# Fitting an antibody to a viral tail protein

The target is a tail protein from a viral metagenome, possibly a single domain of it: MATYQIGETVICSITVKDSDGALQNAATSMNVAISRYFPAASIIVAGTTAMTGGGSAGAYSYDFASAGNIAGKYRITYTAVDGTRTTIQDDEFELD

The starting binder is an antibody Fv: VH: QVQLVQSGAEVKKPGSSVKVSCKASGGSLFGYFISWVRQAPGQGLEWMGGIFQMFELSNYAQKFQGRVTITADESTSTAYMELSSLRSEDTAVYYCARQPLGEESGNALSIWGQGTMVTVSS VL: DIQMTQSPSTLSASVGDRVTITCRASQSIQGDLAWYQQKPGKAPKLLIYKASKLQSGVPSRFSGSGSGTEFTLTISSLQPDDFATYYCQQDLPIPYTFGGGTKVEIK

Modelled complex:
Amino acid sequence: MATYQIGETVICSITVKDSDGALQNAATSMNVAISRYFPAASIIVAGTTAMTGGGSAGAYSYDFASAGNIAGKYRITYTAVDGTRTTIQDDEFELD
Amino acid sequence: QVQLVQSGAEVKKPGSSVKVSCKASGGSLFGYFISWVRQAPGQGLEWMGGIFQMFELSNYAQKFQGRVTITADESTSTAYMELSSLRSEDTAVYYCARQPLGEESGNALSIWGQGTMVTVSS
Amino acid sequence: DIQMTQSPSTLSASVGDRVTITCRASQSIQGDLAWYQQKPGKAPKLLIYKASKLQSGVPSRFSGSGSGTEFTLTISSLQPDDFATYYCQQDLPIPYTFGGGTKVEIK
């Protein structure tokens, strides 16, 4: 779990792969949510937030400006939609 | 077509609480962020808070922190906003509004309830 | 919290006029801005999302522009149905915030 100082940009990154493990862009959407789960649970970035990317490499990112947030433990949730398929993957970080 | 239908108007005394409901018809709350926005007579729009139903997690505007609780019940497709310690300044129309999942509209509030008038009389 | 400052607060115009409303954010919100129209007794209606994208069913005389901290809503030729109050809103970091509104009145 990476640790950042409040005020830093947390770069949320993910790559999308097809069923054969090759890099592939999401066909419909690539979204990110950020929530805090400690010390108190809250939603920080709504899960309808679009990520940047989707060129030939299947790479997506979102720059989270952490200023104005409290110290704690945070979860990143990535949601990829490809036609009728939805894939959800999580990551975590800490703000000091 | 999803519609948001809110509970009826309420008249409350200072110091009491109000709980407004917002039912989604023609769809579910899963994967959506439900916002609550109020508007005092002759005033602008004020975002109060919202809930992301997929995680059952909420966030509140600083002004309402400690007085507002936003919840949702997926089995009935209904979100709730409860405001406690009511004051005359809380007299307003209260709206629920929804953001769809996906790239269309993004986080914009594309679907609104009809509004619920809450009057706090001393 | 991000402050949204909207101007003018009231605007008088005639049918056919070009109308421009501005909205300023207290810090960069990139393109995460929506515009809403509201008529008395009605819920707000989404017009523009992501600063410049027209919501489905909204007439093409409405357009939005800007990024960062400065945004505009333009009505190219005002119609009778367009006399209303307009709000901007930033919609990415929570808490979301609205501008104070611009009432467009008939001259």

The site centers on target residues Ser42 to Thr49, where a hydrophobic stretch of strand, Ile43 to Val45, runs into a loop of Ala46, Gly47, Thr48 and Thr49. Antibody loops CDR-H2 and CDR-L3 meet the strand, while CDR-H1 and CDR-H3 meet the loop.

Heavy and light chain residues carry the prefixes H: and L: and are numbered sequentially along each chain. Target residues have no prefix. All structures are predicted, and every outcome comes from a computed interface score with no experiment behind it.

## The strand around Ile43

Step 1 changes H:Ser58 to Ala, H:Gly106 to Ser and L:Ile94 to Ala. The variant is inferior by the score, so the start remains the running best. L:Ile94 originally lies against Ile43 through Ala46, and shortening it may cost hydrophobic contact, but the variant has no reliable pose to confirm this.

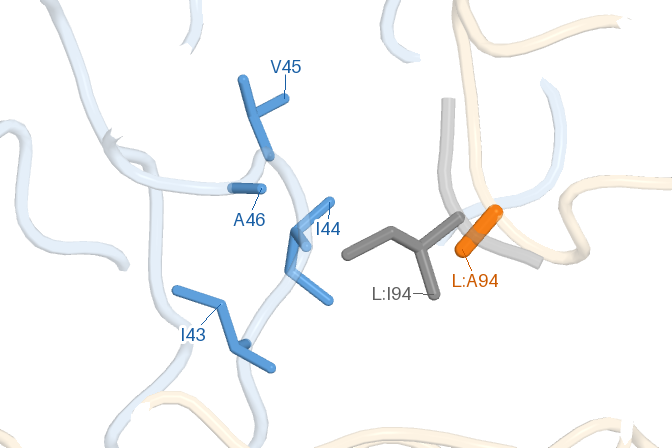
L:Ile94 to Ala on the earlier pose beside Ile43 through Ala46, with the old side chain gray, the new one orange and target residues blue. Each close-up shows one of several predicted models, with close polar atoms joined by dashes; the discussion ignores those that don't recur across predictions.

Step 2 combines H:Phe55 to Leu, H:Ser58 to Ala and H:Glu103 to Pro. It is superior by the score and becomes the running best. Position H:58, previously in faint contact, now hydrogen bonds through its backbone to Ser42 and the backbone of Ile43. H:Leu55 only grazes Ala33 and Thr77, where phenylalanine packed, while H:Phe52 gains Ala33 and H:Pro103 brushes Thr28 and Ser29. CDR-H2 may be settling closer against the strand, though no single substitution can take the credit.

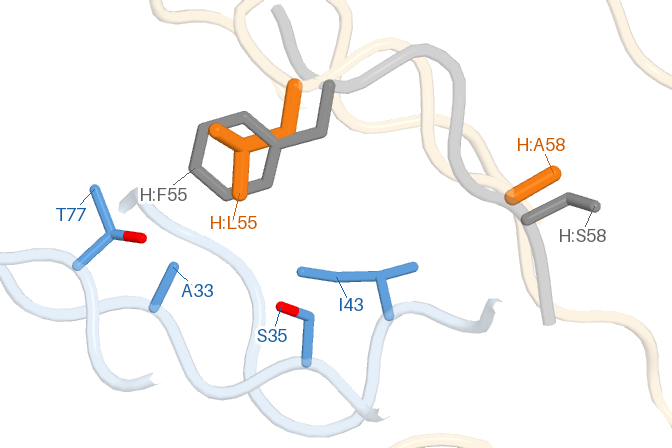
H:Phe55 to Leu and H:Ser58 to Ala, with Ala33, Ser35, Ile43 and Thr77.

Step 3 takes H:Leu55 to Gln, H:Asn59 to Asp, H:Gln99 to His and H:Pro103 to Leu. Far inferior by the score, it is dropped. H:Asn59 hydrogen bonds to Ser42 and the Ile43 backbone, and H:Gln99 to Thr48. Aspartate adds charge and loses the amide's hydrogen bond donor, one possible reason that no dependable pose emerges.

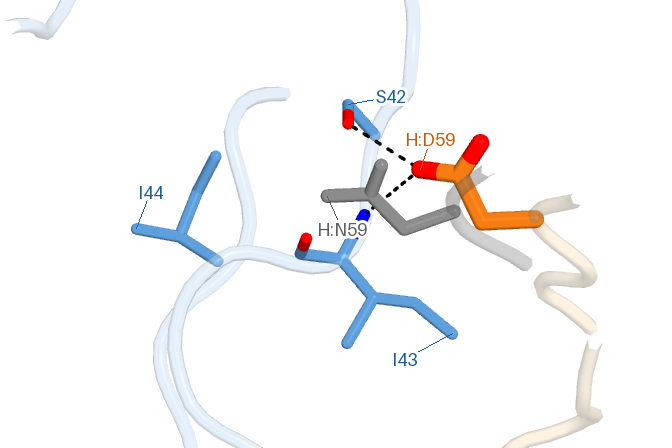
H:Asn59 to Asp beside Ser42, Ile43 and Ile44.

## From Ser42 to the threonine loop

Step 4 changes H:Gln99 to Ser and H:Pro100 to Gly. The score is about level, and the running best stands. Serine keeps the hydrogen bond to Thr48 without glutamine's packing, and glycine gives up a faint touch there. L:Leu92 also loses Tyr62, and L:Ile94 its backbone bond to Ile44. A short polar side chain appears sufficient at H:99.

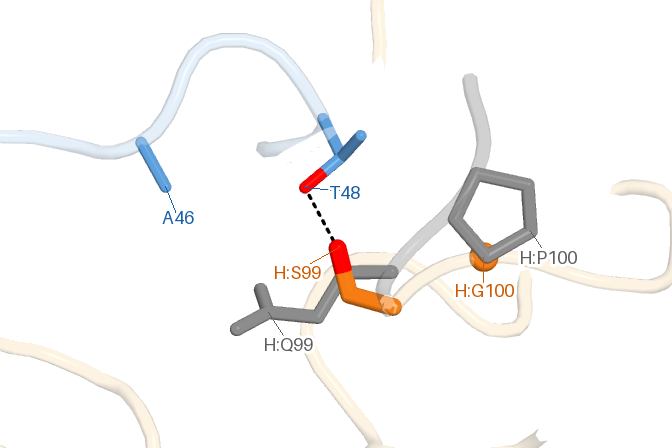
H:Gln99 to Ser and H:Pro100 to Gly near Ala46 and Thr48.

Step 5 brings H:Phe30 to Tyr, H:Leu57 to Ile and L:Tyr96 to Trp. The result is far inferior and is set aside. H:Leu57 rests on Ser42 and Ile43, L:Tyr96 skims Ala46, and H:Phe30 has no stable target contact. Branching nearer the backbone at H:57 or a larger ring at L:96 could crowd the site, but the variant cannot be placed reliably.

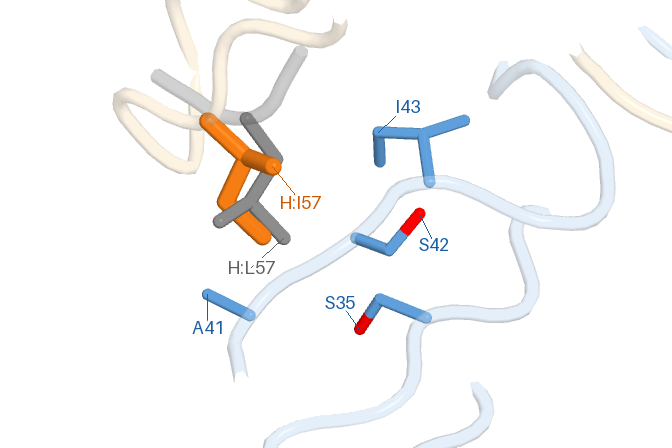
H:Leu57 to Ile with Ser35, Ala41, Ser42 and Ile43.

Step 6 pairs H:Ala58 to Tyr with H:Gly102 to His. By the score it is far inferior, and neither is kept. H:Ala58 holds the strand through its backbone, and H:Gly102 just reaches Ser29. Either spot may lack room for a ring, although the new pose is too uncertain to tell.

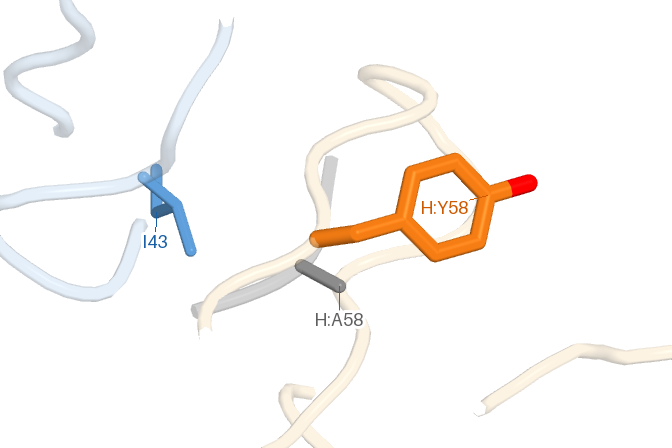
H:Ala58 to Tyr, overlaid on the earlier pose next to Ile43.

Step 7 changes H:Leu57 to Ala, H:Leu101 to Ser and H:Asn107 to Tyr. This design is far inferior and is discarded. In the running best, H:Leu57 covers Ser42 and Ile43, H:Leu101 meets Asn31, and H:Asn107 hydrogen bonds to Thr48 and Thr49. No convincing pose remains, perhaps because both leucines shrink and tyrosine cannot reproduce the compact amide's bonds.

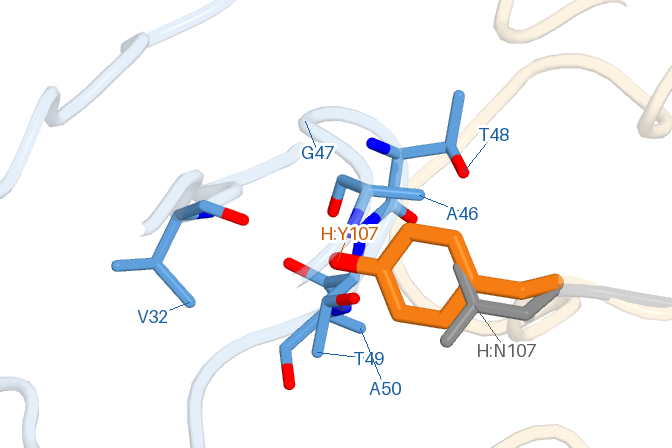
H:Asn107 to Tyr on the earlier pose, with Val32 and Ala46 through Ala50.

Step 8 introduces H:Phe33 to Tyr and L:Pro93 to Asn. The pair is inferior by a wide margin and is dropped. H:Phe33 sits against Ile43 and Ala46, while L:Pro93 grazes Ile44. Burying a hydroxyl on that nonpolar patch could be costly, but there is no trustworthy pose to check.

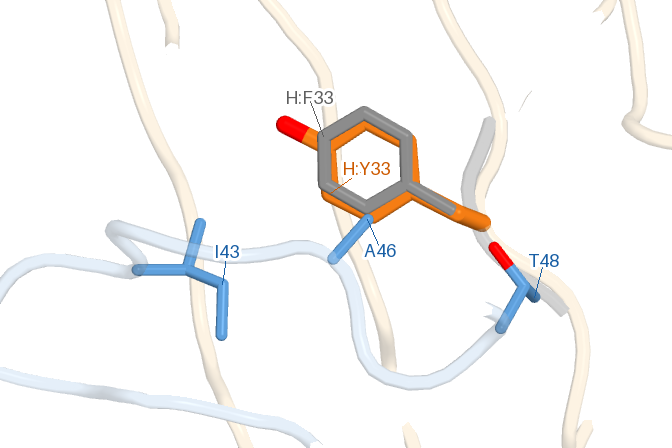
H:Phe33 to Tyr on the earlier pose, near Ile43, Ala46 and Thr48.

Step 9 combines H:Gly31 to Leu, H:Gln99 to Thr, H:Pro100 to Gln and L:Pro93 to Asn. It is far superior by the score, and all four carry forward. H:Leu31 reaches Thr86, whereas glycine only brushed Thr48. H:Thr99 retains both packing and a hydrogen bond at Thr48, as suits a side chain with a methyl and a hydroxyl, and H:Gln100 stays in faint contact.

L:Asn93 makes no steady contact, and the light chain loses packing on Val45 and Tyr62, so the contacts explain the gain only partly. Since asparagine is tolerated here, H:Tyr33 looks the likelier problem in step 8.

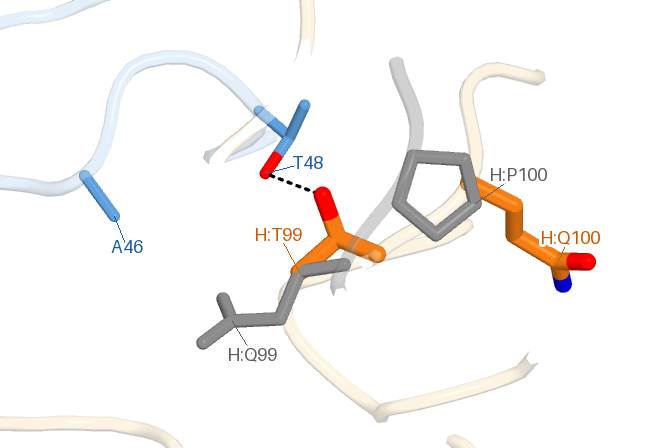
H:Gln99 to Thr and H:Pro100 to Gln beside Ala46 and Thr48.

## CDR-H3 and CDR-L3 around Ala46

Step 10 changes H:Gly106 to Ser and L:Ile94 to Ala. The design is superior by the score and takes over as the running best. A faint contact at H:106 becomes a hydrogen bond from its backbone to Thr48. L:Ala94 still lies against Ile44 and now bonds to it backbone to backbone. H:Asn107 gains Ala46 and L:Asn93 gains Ile44, although H:Phe33 loses Ile43.

All three substitutions from step 1 are now in the running best, so their value evidently depends on the surrounding sequence.

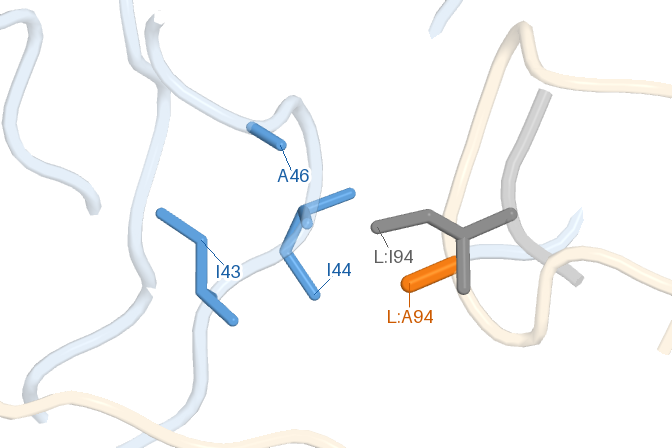
L:Ile94 to Ala with Ile43, Ile44 and Ala46.

Step 11 takes H:Leu57 to Phe and H:Asn107 to Asp. It proves far inferior, leaving the running best unchanged. H:Leu57 leans on Ser42, and H:Asn107 hydrogen bonds to Thr48, Thr49 and the Ala46 backbone. Aspartate may disrupt that network with its charge and missing donor, or phenylalanine may be too bulky. The uncertain pose cannot separate these possibilities.

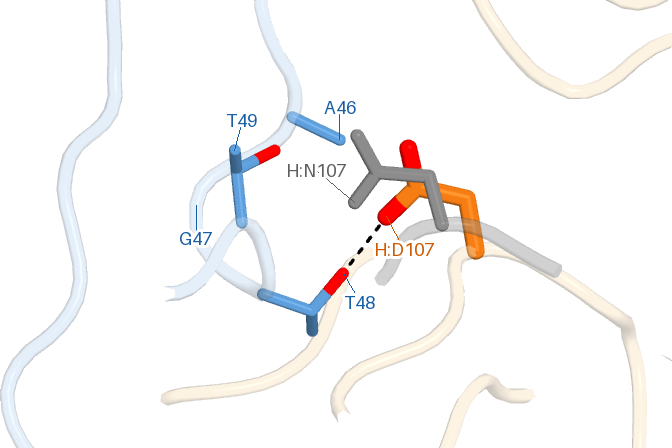
H:Asn107 to Asp beside Ala46 through Thr49.

Step 12 changes H:Leu29 to Ile and L:Pro95 to Ile. It roughly ties by the score and is not adopted. Neither position steadily contacts the target before or after. Elsewhere, gains such as H:Phe33 on Ile43 may offset the loss of H:Phe52's packing on Ala33 and Ile43 and of H:Ala58's bond to Ser42.

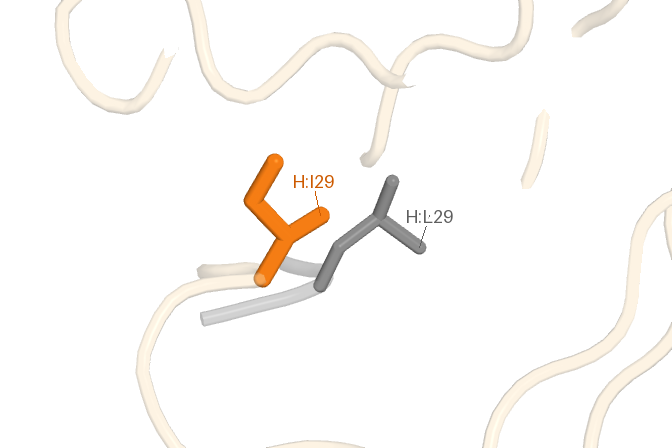
H:Leu29 to Ile, with no target residue near enough to draw.

Step 13 brings H:Phe33 to Gly, H:Leu101 to Ile, H:Asn107 to Val and L:Asn93 to Val. The variant is far inferior and is left behind. The original residues hold Ile44, Ala46, Thr48 and Thr49. Now the antibody sits differently, with H:Ile101 on Tyr37, H:Val107 on Ile88, L:Val93 on Arg85 and H:Gly33 without a steady partner. Removing both the ring and the H:107 amide plausibly releases the target loop.

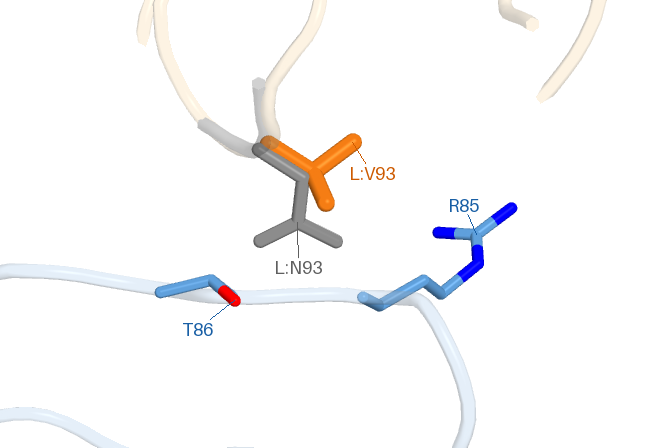
L:Asn93 to Val near Arg85 and Thr86, with the old binder overlaid on the new pose.

## The aromatic contacts and the rim

Step 14 pairs H:Phe52 to Tyr with L:Tyr96 to Asp. The score rates it far inferior, and both are dropped. H:Phe52 fits against Ala33, Ile43 and Gly47, while L:Tyr96 covers Ala46 and hydrogen bonds to the backbones of Ile44 and Ala46. No reliable pose results. A hydroxyl may suit the first patch poorly, and aspartate is probably too short to replace the tyrosine.

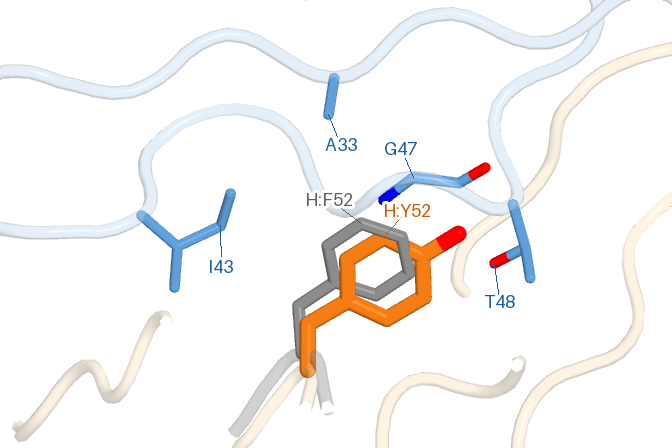
H:Phe52 to Tyr on the earlier pose, among Ala33, Ile43, Gly47 and Thr48.

Step 15 changes H:Phe52 to Leu, H:Ser110 to Ala, L:Gln30 to Asn and L:Lys53 to Ser. It is far inferior by the score and is not kept. H:Leu52 retains Ile43 and Gly47 but misses Ala33, while H:Phe33 regains Ile43. The other three positions had little or no target contact, which points to the lost ring without isolating it.

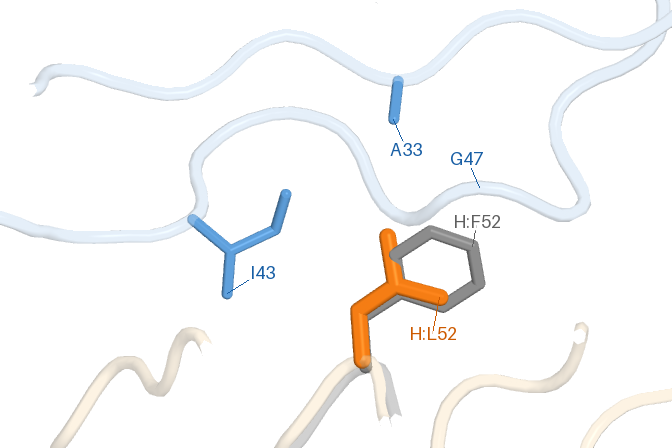
H:Phe52 to Leu with Ala33, Ile43 and Gly47.

Step 16 combines H:Glu104 to Gly, L:Gly31 to Thr, L:Asp32 to Glu and L:Leu92 to Tyr. The outcome is far inferior, and the running best holds. Position H:104 loses a faint contact with Ala50, and L:31 and L:32 remain without steady partners. L:Leu92 skimmed Ile44, Val45 and Tyr62, whereas tyrosine grazes Thr86 in a shifted pose. H:Phe52 loses Ala33 and Ile43, and H:Ala58 its bond to Ser42, suggesting that added bulk at the rim can disturb the center.

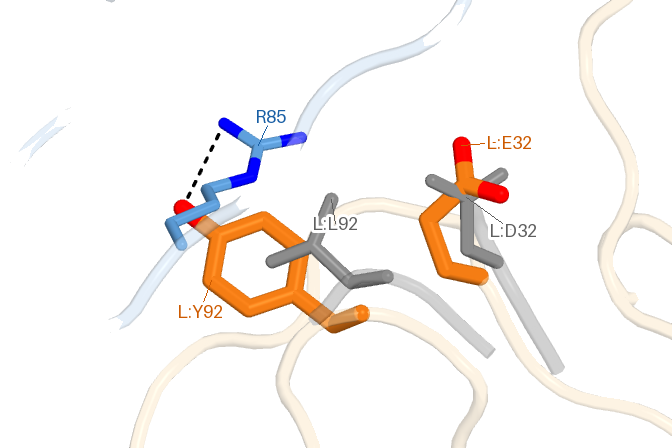
L:Leu92 to Tyr and L:Asp32 to Glu with Arg85, the old binder overlaid on the new pose.

## The whole interface

The best design overall comes from step 10 and carries the substitutions of steps 2, 9 and 10. It is far superior to the start by the score, and its interface is confidently predicted.

Its sequence is: VH: QVQLVQSGAEVKKPGSSVKVSCKASGGSLFLYFISWVRQAPGQGLEWMGGIFQMLELANYAQKFQGRVTITADESTSTAYMELSSLRSEDTAVYYCARTQLGPESSNALSIWGQGTMVTVSS VL: DIQMTQSPSTLSASVGDRVTITCRASQSIQGDLAWYQQKPGKAPKLLIYKASKLQSGVPSRFSGSGSGTEFTLTISSLQPDDFATYYCQQDLNAPYTFGGGTKVEIK

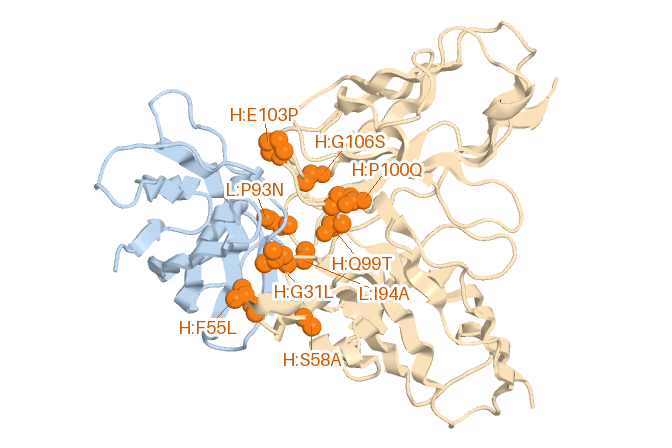
The final complex, with the target pale blue, the binder pale orange and side chains that differ from the start as orange spheres.

Along the strand, the predictions favor backbone pairing, with small alanines at H:58 and L:94 bonding to Ile43 and Ile44. The amide of H:Asn59 and the long, hydroxyl-tipped L:Tyr96 supply further hydrogen bonds. For packing, they favor phenylalanine at H:33 against Ala46 and at H:52 across Ala33, Ile43 and Gly47, supported by H:Met54 and leucines at H:55 and H:57.

At the threonine loop, they favor compact, neutral polar residues: threonine at H:99, serines at H:105 and H:106, and asparagine at H:107, with H:Leu101 covering Thr48.

The predictions disfavor designs with aspartate at H:59, H:107 or L:96, tyrosine at H:58 or L:92, or replacements for H:Phe33, H:Phe52, H:Leu57 or H:Asn107. Each of these warnings comes from grouped substitutions, and a change that scores poorly in one sequence can belong to a superior design in another.